A surface that mixes exposed hydrophobic side chains with charges of both signs poses a double problem: a binder must cover the nonpolar patches while compensating any charge that it removes from water. The holo-[acyl-carrier-protein] synthase of a Nitrospirota bacterium presented such a surface to a nanobody. All structures and effects described here came from computation, not from experiment.

Target sequence: MILGVGVDIVSNQRIEEAVQTFDAFLERIYTKDEIAYCYKRAKPYPSLAARFAAKEAMIKAIPSCEAIPMTEIEVVVEDNGQPSIQPGKTLKEELDKAGATAVHLSISHEKSYSVAYIVIEKTG

Starting nanobody: QVQLQESGGGLVQAGGSLRLSCAASGRTFSRLTMGWFRKAPGKEREFVAAITGFGGFTYYADSVKGRFAFSRDNAKNTVYLQMNSLKPEDTAVYYCVADDSSFGPALSESDYDYWGQGTQVTVSS

Here is the predicted structure of the unmutated complex.
Amino acid sequence: MILGVGVDIVSNQRIEEAVQTFDAFLERIYTKDEIAYCYKRAKPYPSLAARFAAKEAMIKAIPSCEAIPMTEIEVVVEDNGQPSIQPGKTLKEELDKAGATAVHLSISHEKSYSVAYIVIEKTG
Amino acid sequence: QVQLQESGGGLVQAGGSLRLSCAASGRTFSRLTMGWFRKAPGKEREFVAAITGFGGFTYYADSVKGRFAFSRDNAKNTVYLQMNSLKPEDTAVYYCVADDSSFGPALSESDYDYWGQGTQVTVSS
């Protein structure tokens, strides 16, 4: 059973402008591991935008998570190169309350925009 | 179509406080990126503060950080800008703005499709 679906599209340039304008933007939105991962790239902004989109898509998929800090919605990259959501403690509690058994993430980006898609399911 | 109506401007002495309000009406309000710009005499419009539609991330220009606080009441379709420790250089017309695209944080004038009429804030020394 699908509990929720969320999609979000984010401008790579708007993320770049926010990062360059506000020193605290990175640490308030992203985990240290996400920052480290994105900045291994020559241009980190598509990867940062994709993660911003993933966090917003997650909130769209379960609106009760609207108050969750953005850092609780962590994007990690598995050994096979696929991105997934690693929930922080508070997000994990909200997912358990909702009966969620799986969170699926897909990310794509091009020169100008990044998109993230979340499907949350409940099996049983 | 979103219509924005500012209120709360006025004259205040330096060190004082004001709270600006912006009520939105029209097709859709919730989950828009909402913000404030200001225009001082002899200067170009400048970004003041905004809140993203989802996630509720608030961000501020350096000149107002720590003194201004942005908040949003989705039930009333209203945003507020609490302005504390006001300085003469905060004197400007303040515009409420909205971006209905949800393409992430918006900092440039051209990112915002909807503009209020403006409310004057005057800070005397």
């Amino acid at each position: 059973m699908i509990l929720g679906v969320g999609v979000d599209i984010v401008s790579n340039q708007r993320i770049e402008e926010a990062v360059q304008t506000f020193d605290a933007f990175l640490e308030r939105i992203y985990t240290k591991d996400e920052i480290a991962y994105c900045y291994k790239r020559a241009k980190p902004y598509p990867s940062l935008a994709a993660r911003f989109a993933a966090k917003e898509a997650m909130i769209k998929a379960i609106p009760s998570c609207e108050a969750i800090p953005m850092t609780e919605i962590e994007v990690v990259v598995e050994d096979n190169g696929q991105p997934s959501i690693q929930p922080g403690k508070t997000l994990k509690e909200e997912l358990d309350k909702a009966g969620a058994t799986a969170v699926h993430l897909s990310i794509s980006h091009e020169k100008s925009y990044s998109v993230a898609y979340i499907v949350i399911e409940k099996t049983g | 179509q979103v219509q924005l109506q500012e209120s709360g401007g006025g004259l205040v002495q330096a060190g004082g406080s004001l709270r600006l309000s912006c009520a939105a009406s029209g097709r859709t309000f919730s989950r828009l990126t909402m913000g404030w710009f200001r225009k001082a005499p002899g200067k170009e419009r400048e970004f003041v503060a905004a809140i993203t539609g989802f996630g509720g991330f608030t961000y501020y220009a350096d000149s107002v950080k720590g003194r201004f606080a942005f908040s949003r009441d989705n039930a009333k379709n209203t945003v507020y800008l609490q302005m504390n420790s006001l300085k003469p250089e905060d004197t400007a017309v303040y515009y409420c703005v909205a971006d209905d695209s949800s393409f992430g944080p918006a900092l440039s004038e051209s990112d915002y499709d909807y503009w209020g009429q403006g409310t004057q804030v005057t800070v005397s020394s």

Residues are numbered sequentially along each chain, without an antibody numbering scheme. Initially, the nanobody's CDR2 lay against target residues F22, F25, R28, E56 and K60. Its CDR3 paired backbones with target S11, set P105 against A18, F25 and F52, and offered D99 and D111 to R14.

The first trial combined Y59→F in CDR2 with A106→Q in CDR3, and predicted affinity decreased. Y59 had packed against target F22, whereas A106 had only grazed R14. The variant could not be placed reliably, so neither the missing hydroxyl nor the larger glutamine could be singled out.

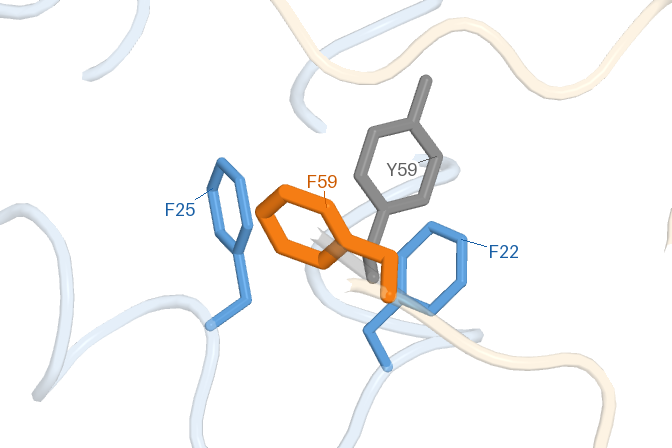
Y59→F beside target F22 and F25, with the old side chain gray, the new one orange and target residues blue. Dashes in these pictures mark polar contacts in a single prediction; the text follows the consensus of the predictions, so the two can differ.

Trial 2 paired F54→L in CDR2 with L107→F in CDR3 and lowered predicted affinity. F54 had rested on target E56 and K60, and L107 on E17 and F22. Both substitutions kept hydrophobic character but changed shape, and the resulting pose was too uncertain to interpret.

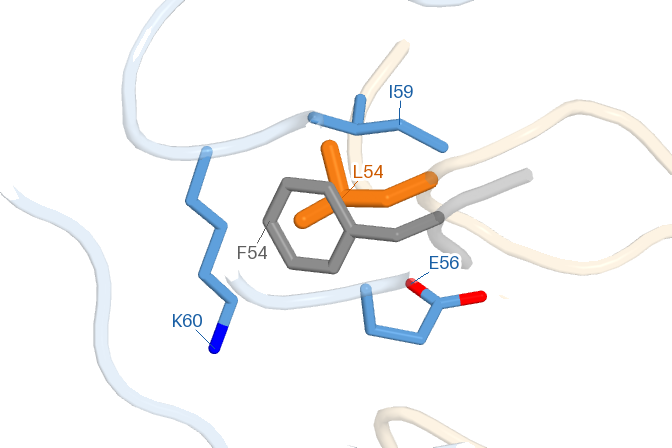
F54→L with target E56, I59 and K60.

With R31→N in CDR1, Y59→I, and S102→Y and G104→D in CDR3, trial 3 gave a decrease in predicted affinity. R31 and S102 had been peripheral, but Y59 had contacted target F22 and the G104 backbone had hydrogen-bonded to R14. Aspartate may have crowded the glycine's position, although no dependable pose emerged to show this.

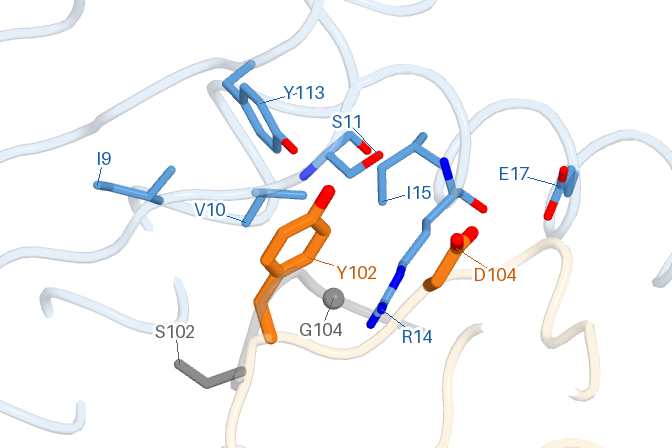
S102→Y and G104→D laid onto the earlier pose, near target S11, R14 and I15.

Trial 4, F54→W with L107→M, left predicted affinity essentially unchanged. The nanobody shifted, and W54 met target F22, F25 and F52 instead of E56 and K60. M107 found no stable partner, and the D99 salt bridge to target R14 and the backbone bond to S11 disappeared. New aromatic packing apparently just offset these losses, and the starting design was retained.

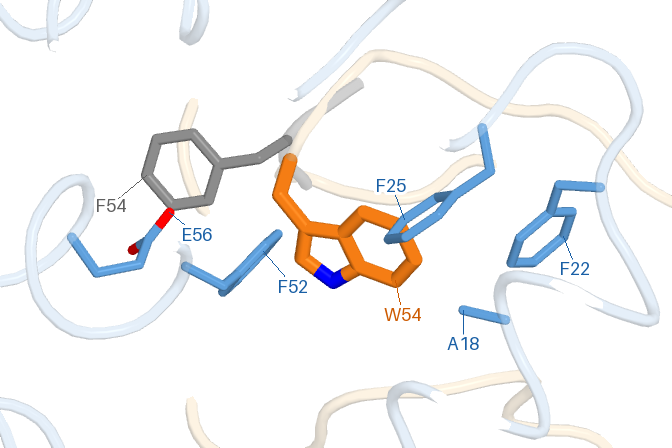
F54→W among target F22, F25 and F52, with the old binder laid onto the new pose.

Trial 5 introduced Y59→W and, in CDR3, S108→K; predicted affinity increased. Tryptophan kept the contact with target F22 using a broader ring. S108 had lacked a steady partner, but lysine reached target E17 and formed a salt bridge. Nearby, binder F57 exchanged target F25 and R28 for I59, P69 and M70. Either substitution could have supplied the gain, and both were carried forward.

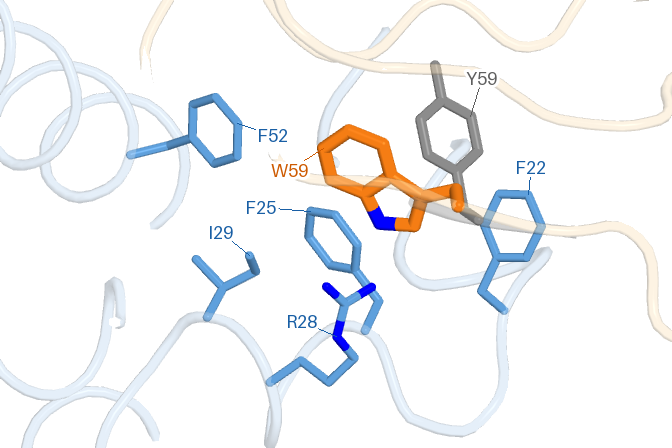
Y59→W with target F22, F25, R28, I29 and F52.

L107→Y alone, in trial 6, decreased predicted affinity relative to this new best design. Leucine had fitted against target E17, A18, T21 and F22. The variant adopted a different pose, in which tyrosine made no lasting contact.

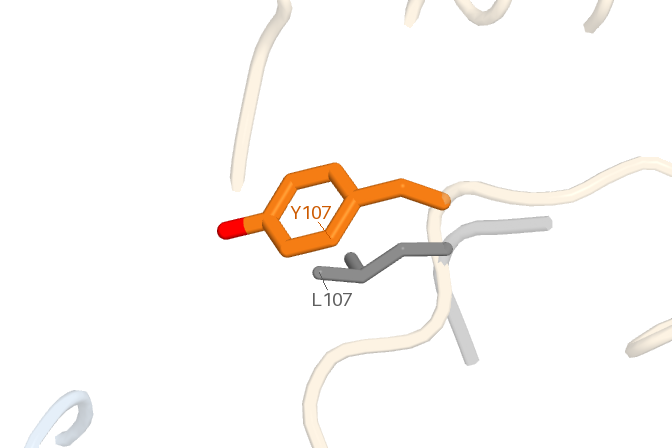
L107→Y, with the old binder laid onto the new pose and no target residue near enough to draw.

Trial 7 combined L107→Y with T33→S in CDR1 and D99→E and F103→S in CDR3. Predicted affinity increased greatly. Y107 now packed against target E17, T21 and F22 and hydrogen-bonded to T21. E99 preserved the salt bridge to R14, while position 33 still had no steady contact. S103 gave up phenylalanine's packing on target I9 and Y113 but kept the backbone bond to S11. Binder F57 returned to target F25 and R28 and added I29.

The value of tyrosine thus depended on the accompanying substitutions. Perhaps the smaller residue at 103 let the loop settle differently, but no trial isolated that effect. This variant became the best design so far.

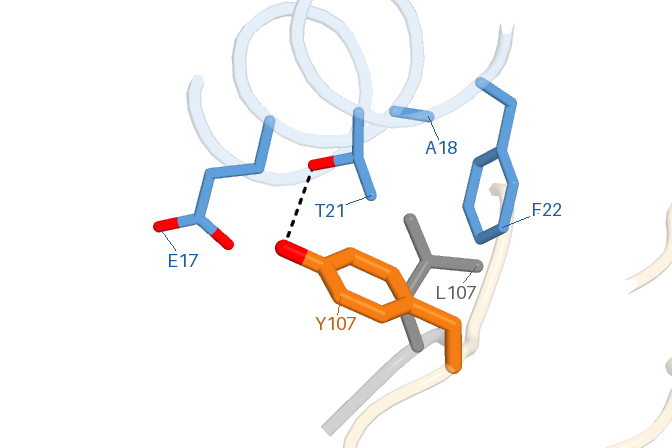
L107→Y against target E17, A18, T21 and F22.

In trial 8, P105→E caused a large decrease in predicted affinity. Proline had nestled among target R14, I15, A18, F25 and F52. No credible pose remained, probably because glutamate brought a charge into a largely nonpolar hollow and removed proline's restraint on the loop.

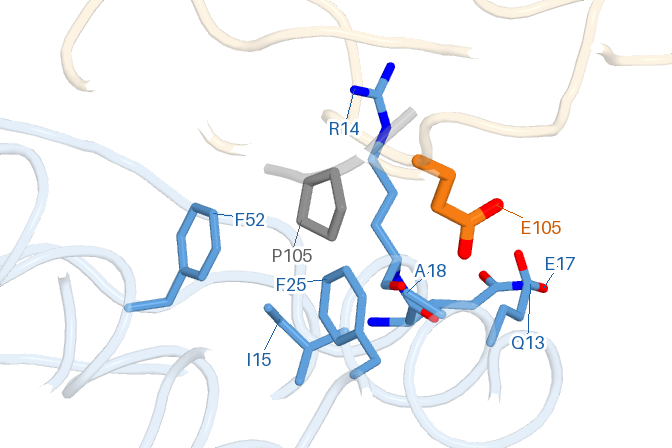
P105→E laid onto the earlier pose, among target R14, I15, A18, F25 and F52.

Trial 9 tested F57→E with D111→Y, and predicted affinity fell sharply. E57 formed a salt bridge with target R28 and still touched I29 and M70, but lacked phenylalanine's contact with F25. Y111 hydrogen-bonded to target E17 and lay against R14, but could not replace aspartate's salt bridge. The pose shifted, breaking the backbone bond to target S11 and drawing binder P105 off R14 and I15. The new polar contacts seemed to be poor compensation.

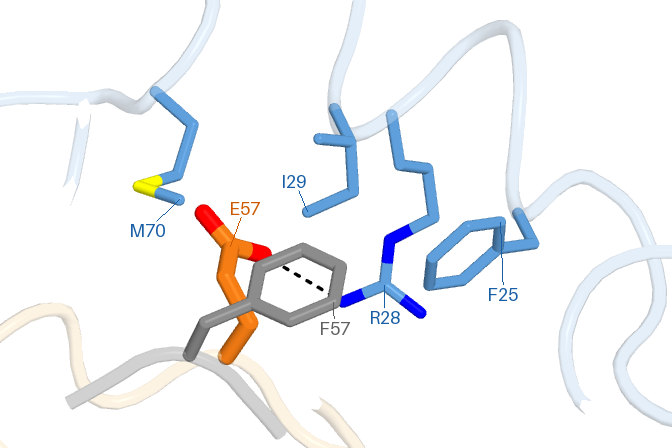
F57→E with target F25, R28, I29 and M70.

D111→E, in trial 10, raised predicted affinity. Like aspartate, glutamate packed against target R14 and formed a salt bridge with it, although it also approached the like-charged E17. The extra methylene may have improved the geometry of the ion pair; the contacts alone did not explain the gain. E111 was kept in the best design so far.

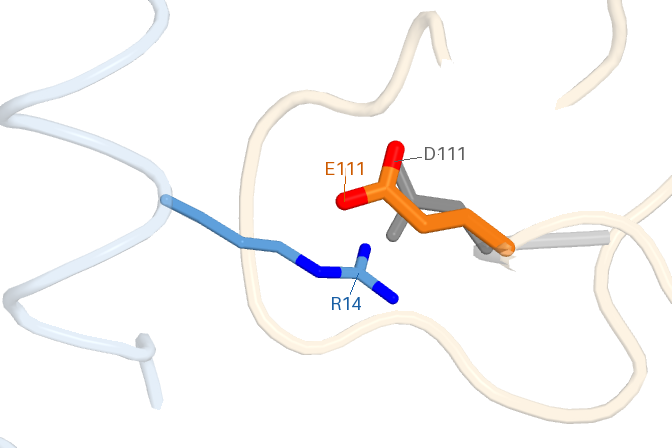
D111→E beside target R14.

Trial 11 made G55→L in CDR2, with a decrease in predicted affinity. Glycine had only brushed target I59 and E66, whereas leucine packed against K55, E56, I59 and M70. More contact was therefore no guarantee of improvement. Leucine may have shielded charged groups from water or strained a turn suited to glycine.

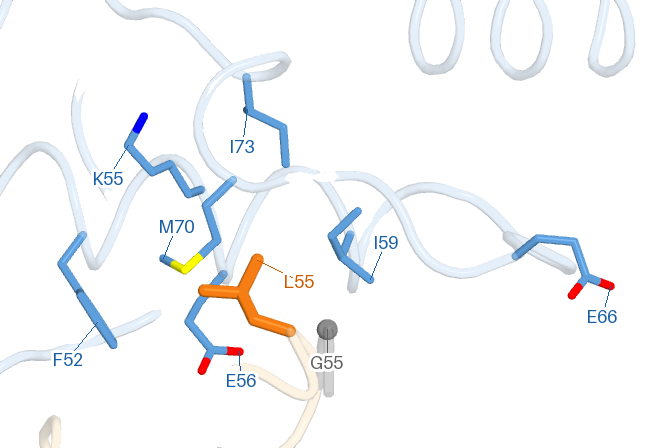
G55→L near target K55, E56, I59 and M70.

After S103→Y and G104→A in trial 12, predicted affinity decreased steeply. Y103 left target S11 for F52, E56 and I59, making a backbone hydrogen bond to E56. A104 kept its backbone bond to R14 and added contact with F52. The whole nanobody shifted, however, and binder F54 lost target K60 while F57 lost F25 and M70. Added bulk in CDR3 appeared to have disturbed CDR2 as well.

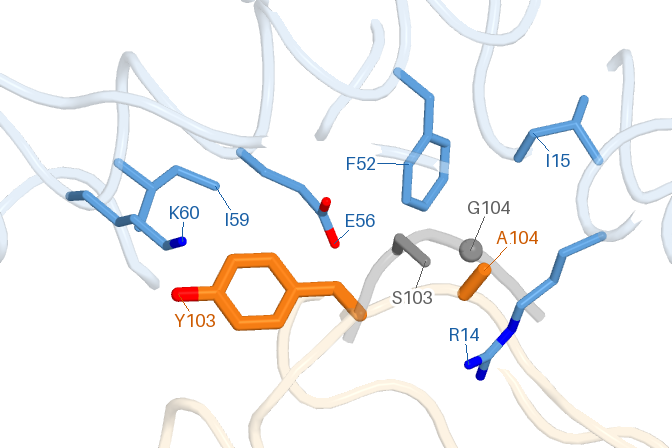
S103→Y and G104→A near target R14, F52, E56 and I59, with the old binder laid onto the new pose.

F54→Y and F57→A, together in trial 13, greatly reduced predicted affinity. Y54 extended the contact with target K60 to E56 and I59. Alanine, however, scarcely reached R28, whereas F57 had spanned target F25, R28, I29 and M70. The backbone bond to S11 also vanished. Removal of the ring was the likelier cause, though the substitutions were not separated.

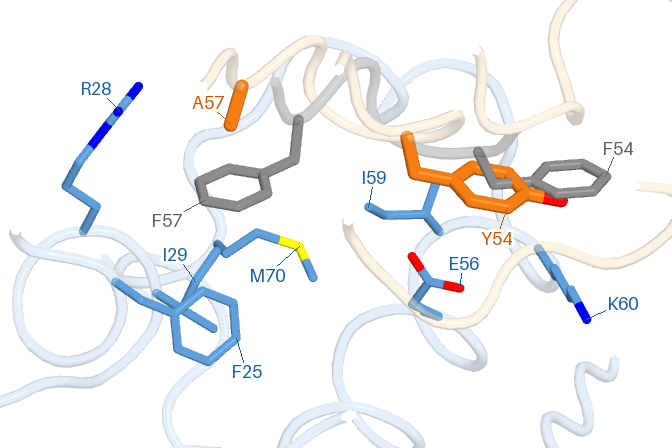
F54→Y and F57→A with target F25, R28, I29, E56, I59, K60 and M70.

Trial 14 joined G55→E to E99→A, and a large decrease in predicted affinity followed. The first put an acid where glycine had lain near target I59 and E66; the second removed a salt-bridge partner of R14. Both were plausible electrostatic penalties, but the pose was too doubtful to confirm either.

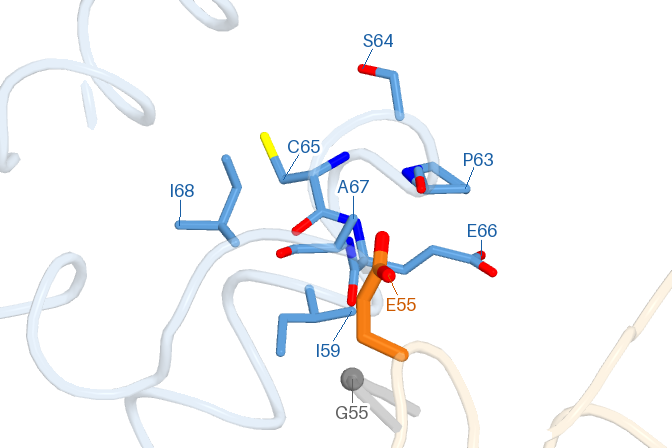
G55→E laid onto the earlier pose, near target I59, P63 and E66.

S103→N, in trial 15, made no appreciable difference to predicted affinity. Asparagine preserved the backbone bond to target S11, added a hydrogen bond to R14 and touched Y113. These contacts may only have repaid the cost of desolvating the amide. Serine was retained.

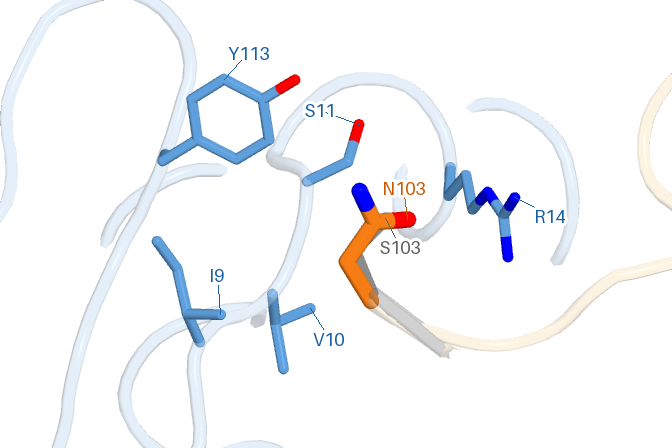
S103→N with target S11, R14 and Y113.

Trial 16 introduced T58→E in CDR2, and predicted affinity dropped markedly. Glutamate kept threonine's backbone hydrogen bond to target R28 and added a salt bridge to it. Meanwhile, binder W59 lost target F25, and framework K65 lost its salt bridge to target D23. The new ion pair was apparently worth less than the contacts it displaced.

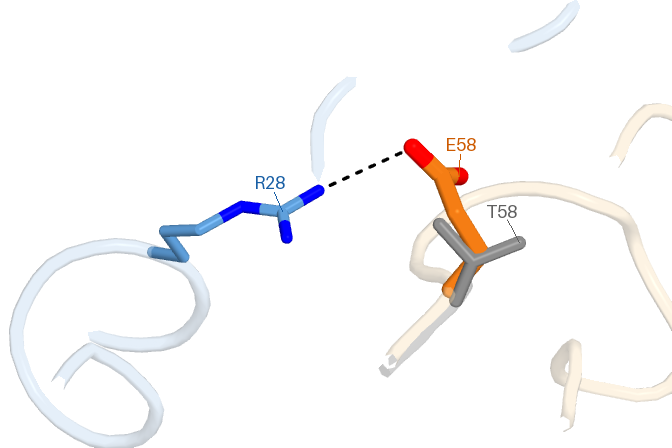
T58→E beside target R28.

The best design overall was that of trial 10, carrying T33→S, Y59→W, D99→E, F103→S, L107→Y, S108→K and D111→E. Its interface was modelled with confidence, and its predicted affinity was far above that of the starting nanobody.

Final nanobody: QVQLQESGGGLVQAGGSLRLSCAASGRTFSRLSMGWFRKAPGKEREFVAAITGFGGFTWYADSVKGRFAFSRDNAKNTVYLQMNSLKPEDTAVYYCVAEDSSSGPAYKESEYDYWGQGTQVTVSS

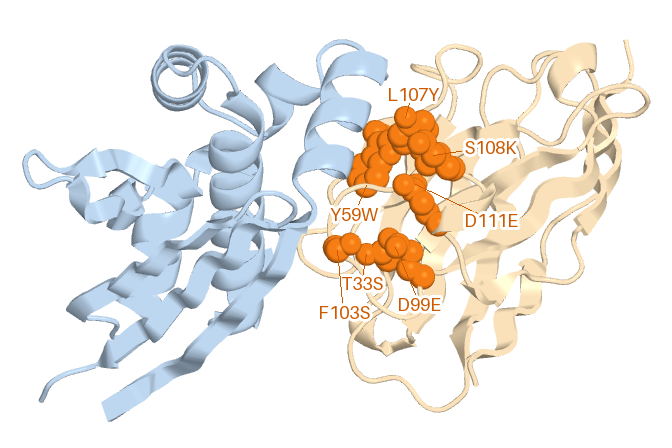
The final complex, with the target pale blue, the binder pale orange and side chains differing from the start shown as orange spheres.

For this target, the predictions favored a hydrophobic center bordered by matched charges. Binder P105 filled the hollow by target I15, A18, F25 and F52, while aromatic rings at 57 and 59 covered the patch formed by F22, F25, I29 and M70. Y107 suited target T21 and F22, but only alongside other substitutions. Glutamates at binder 99 and 111 paired with target R14, and K108 with E17. A small polar residue at 103 and glycine at 104 supported backbone bonds to target S11 and R14.

The predictions disfavored a charge at binder 105, replacement of G55, and variants that lost the ring at 57 or enlarged 103 and 104 together. Acids placed opposite target R28 also accompanied large decreases despite forming salt bridges, suggesting that a new contact was worthwhile only when the existing packing and backbone bonds survived.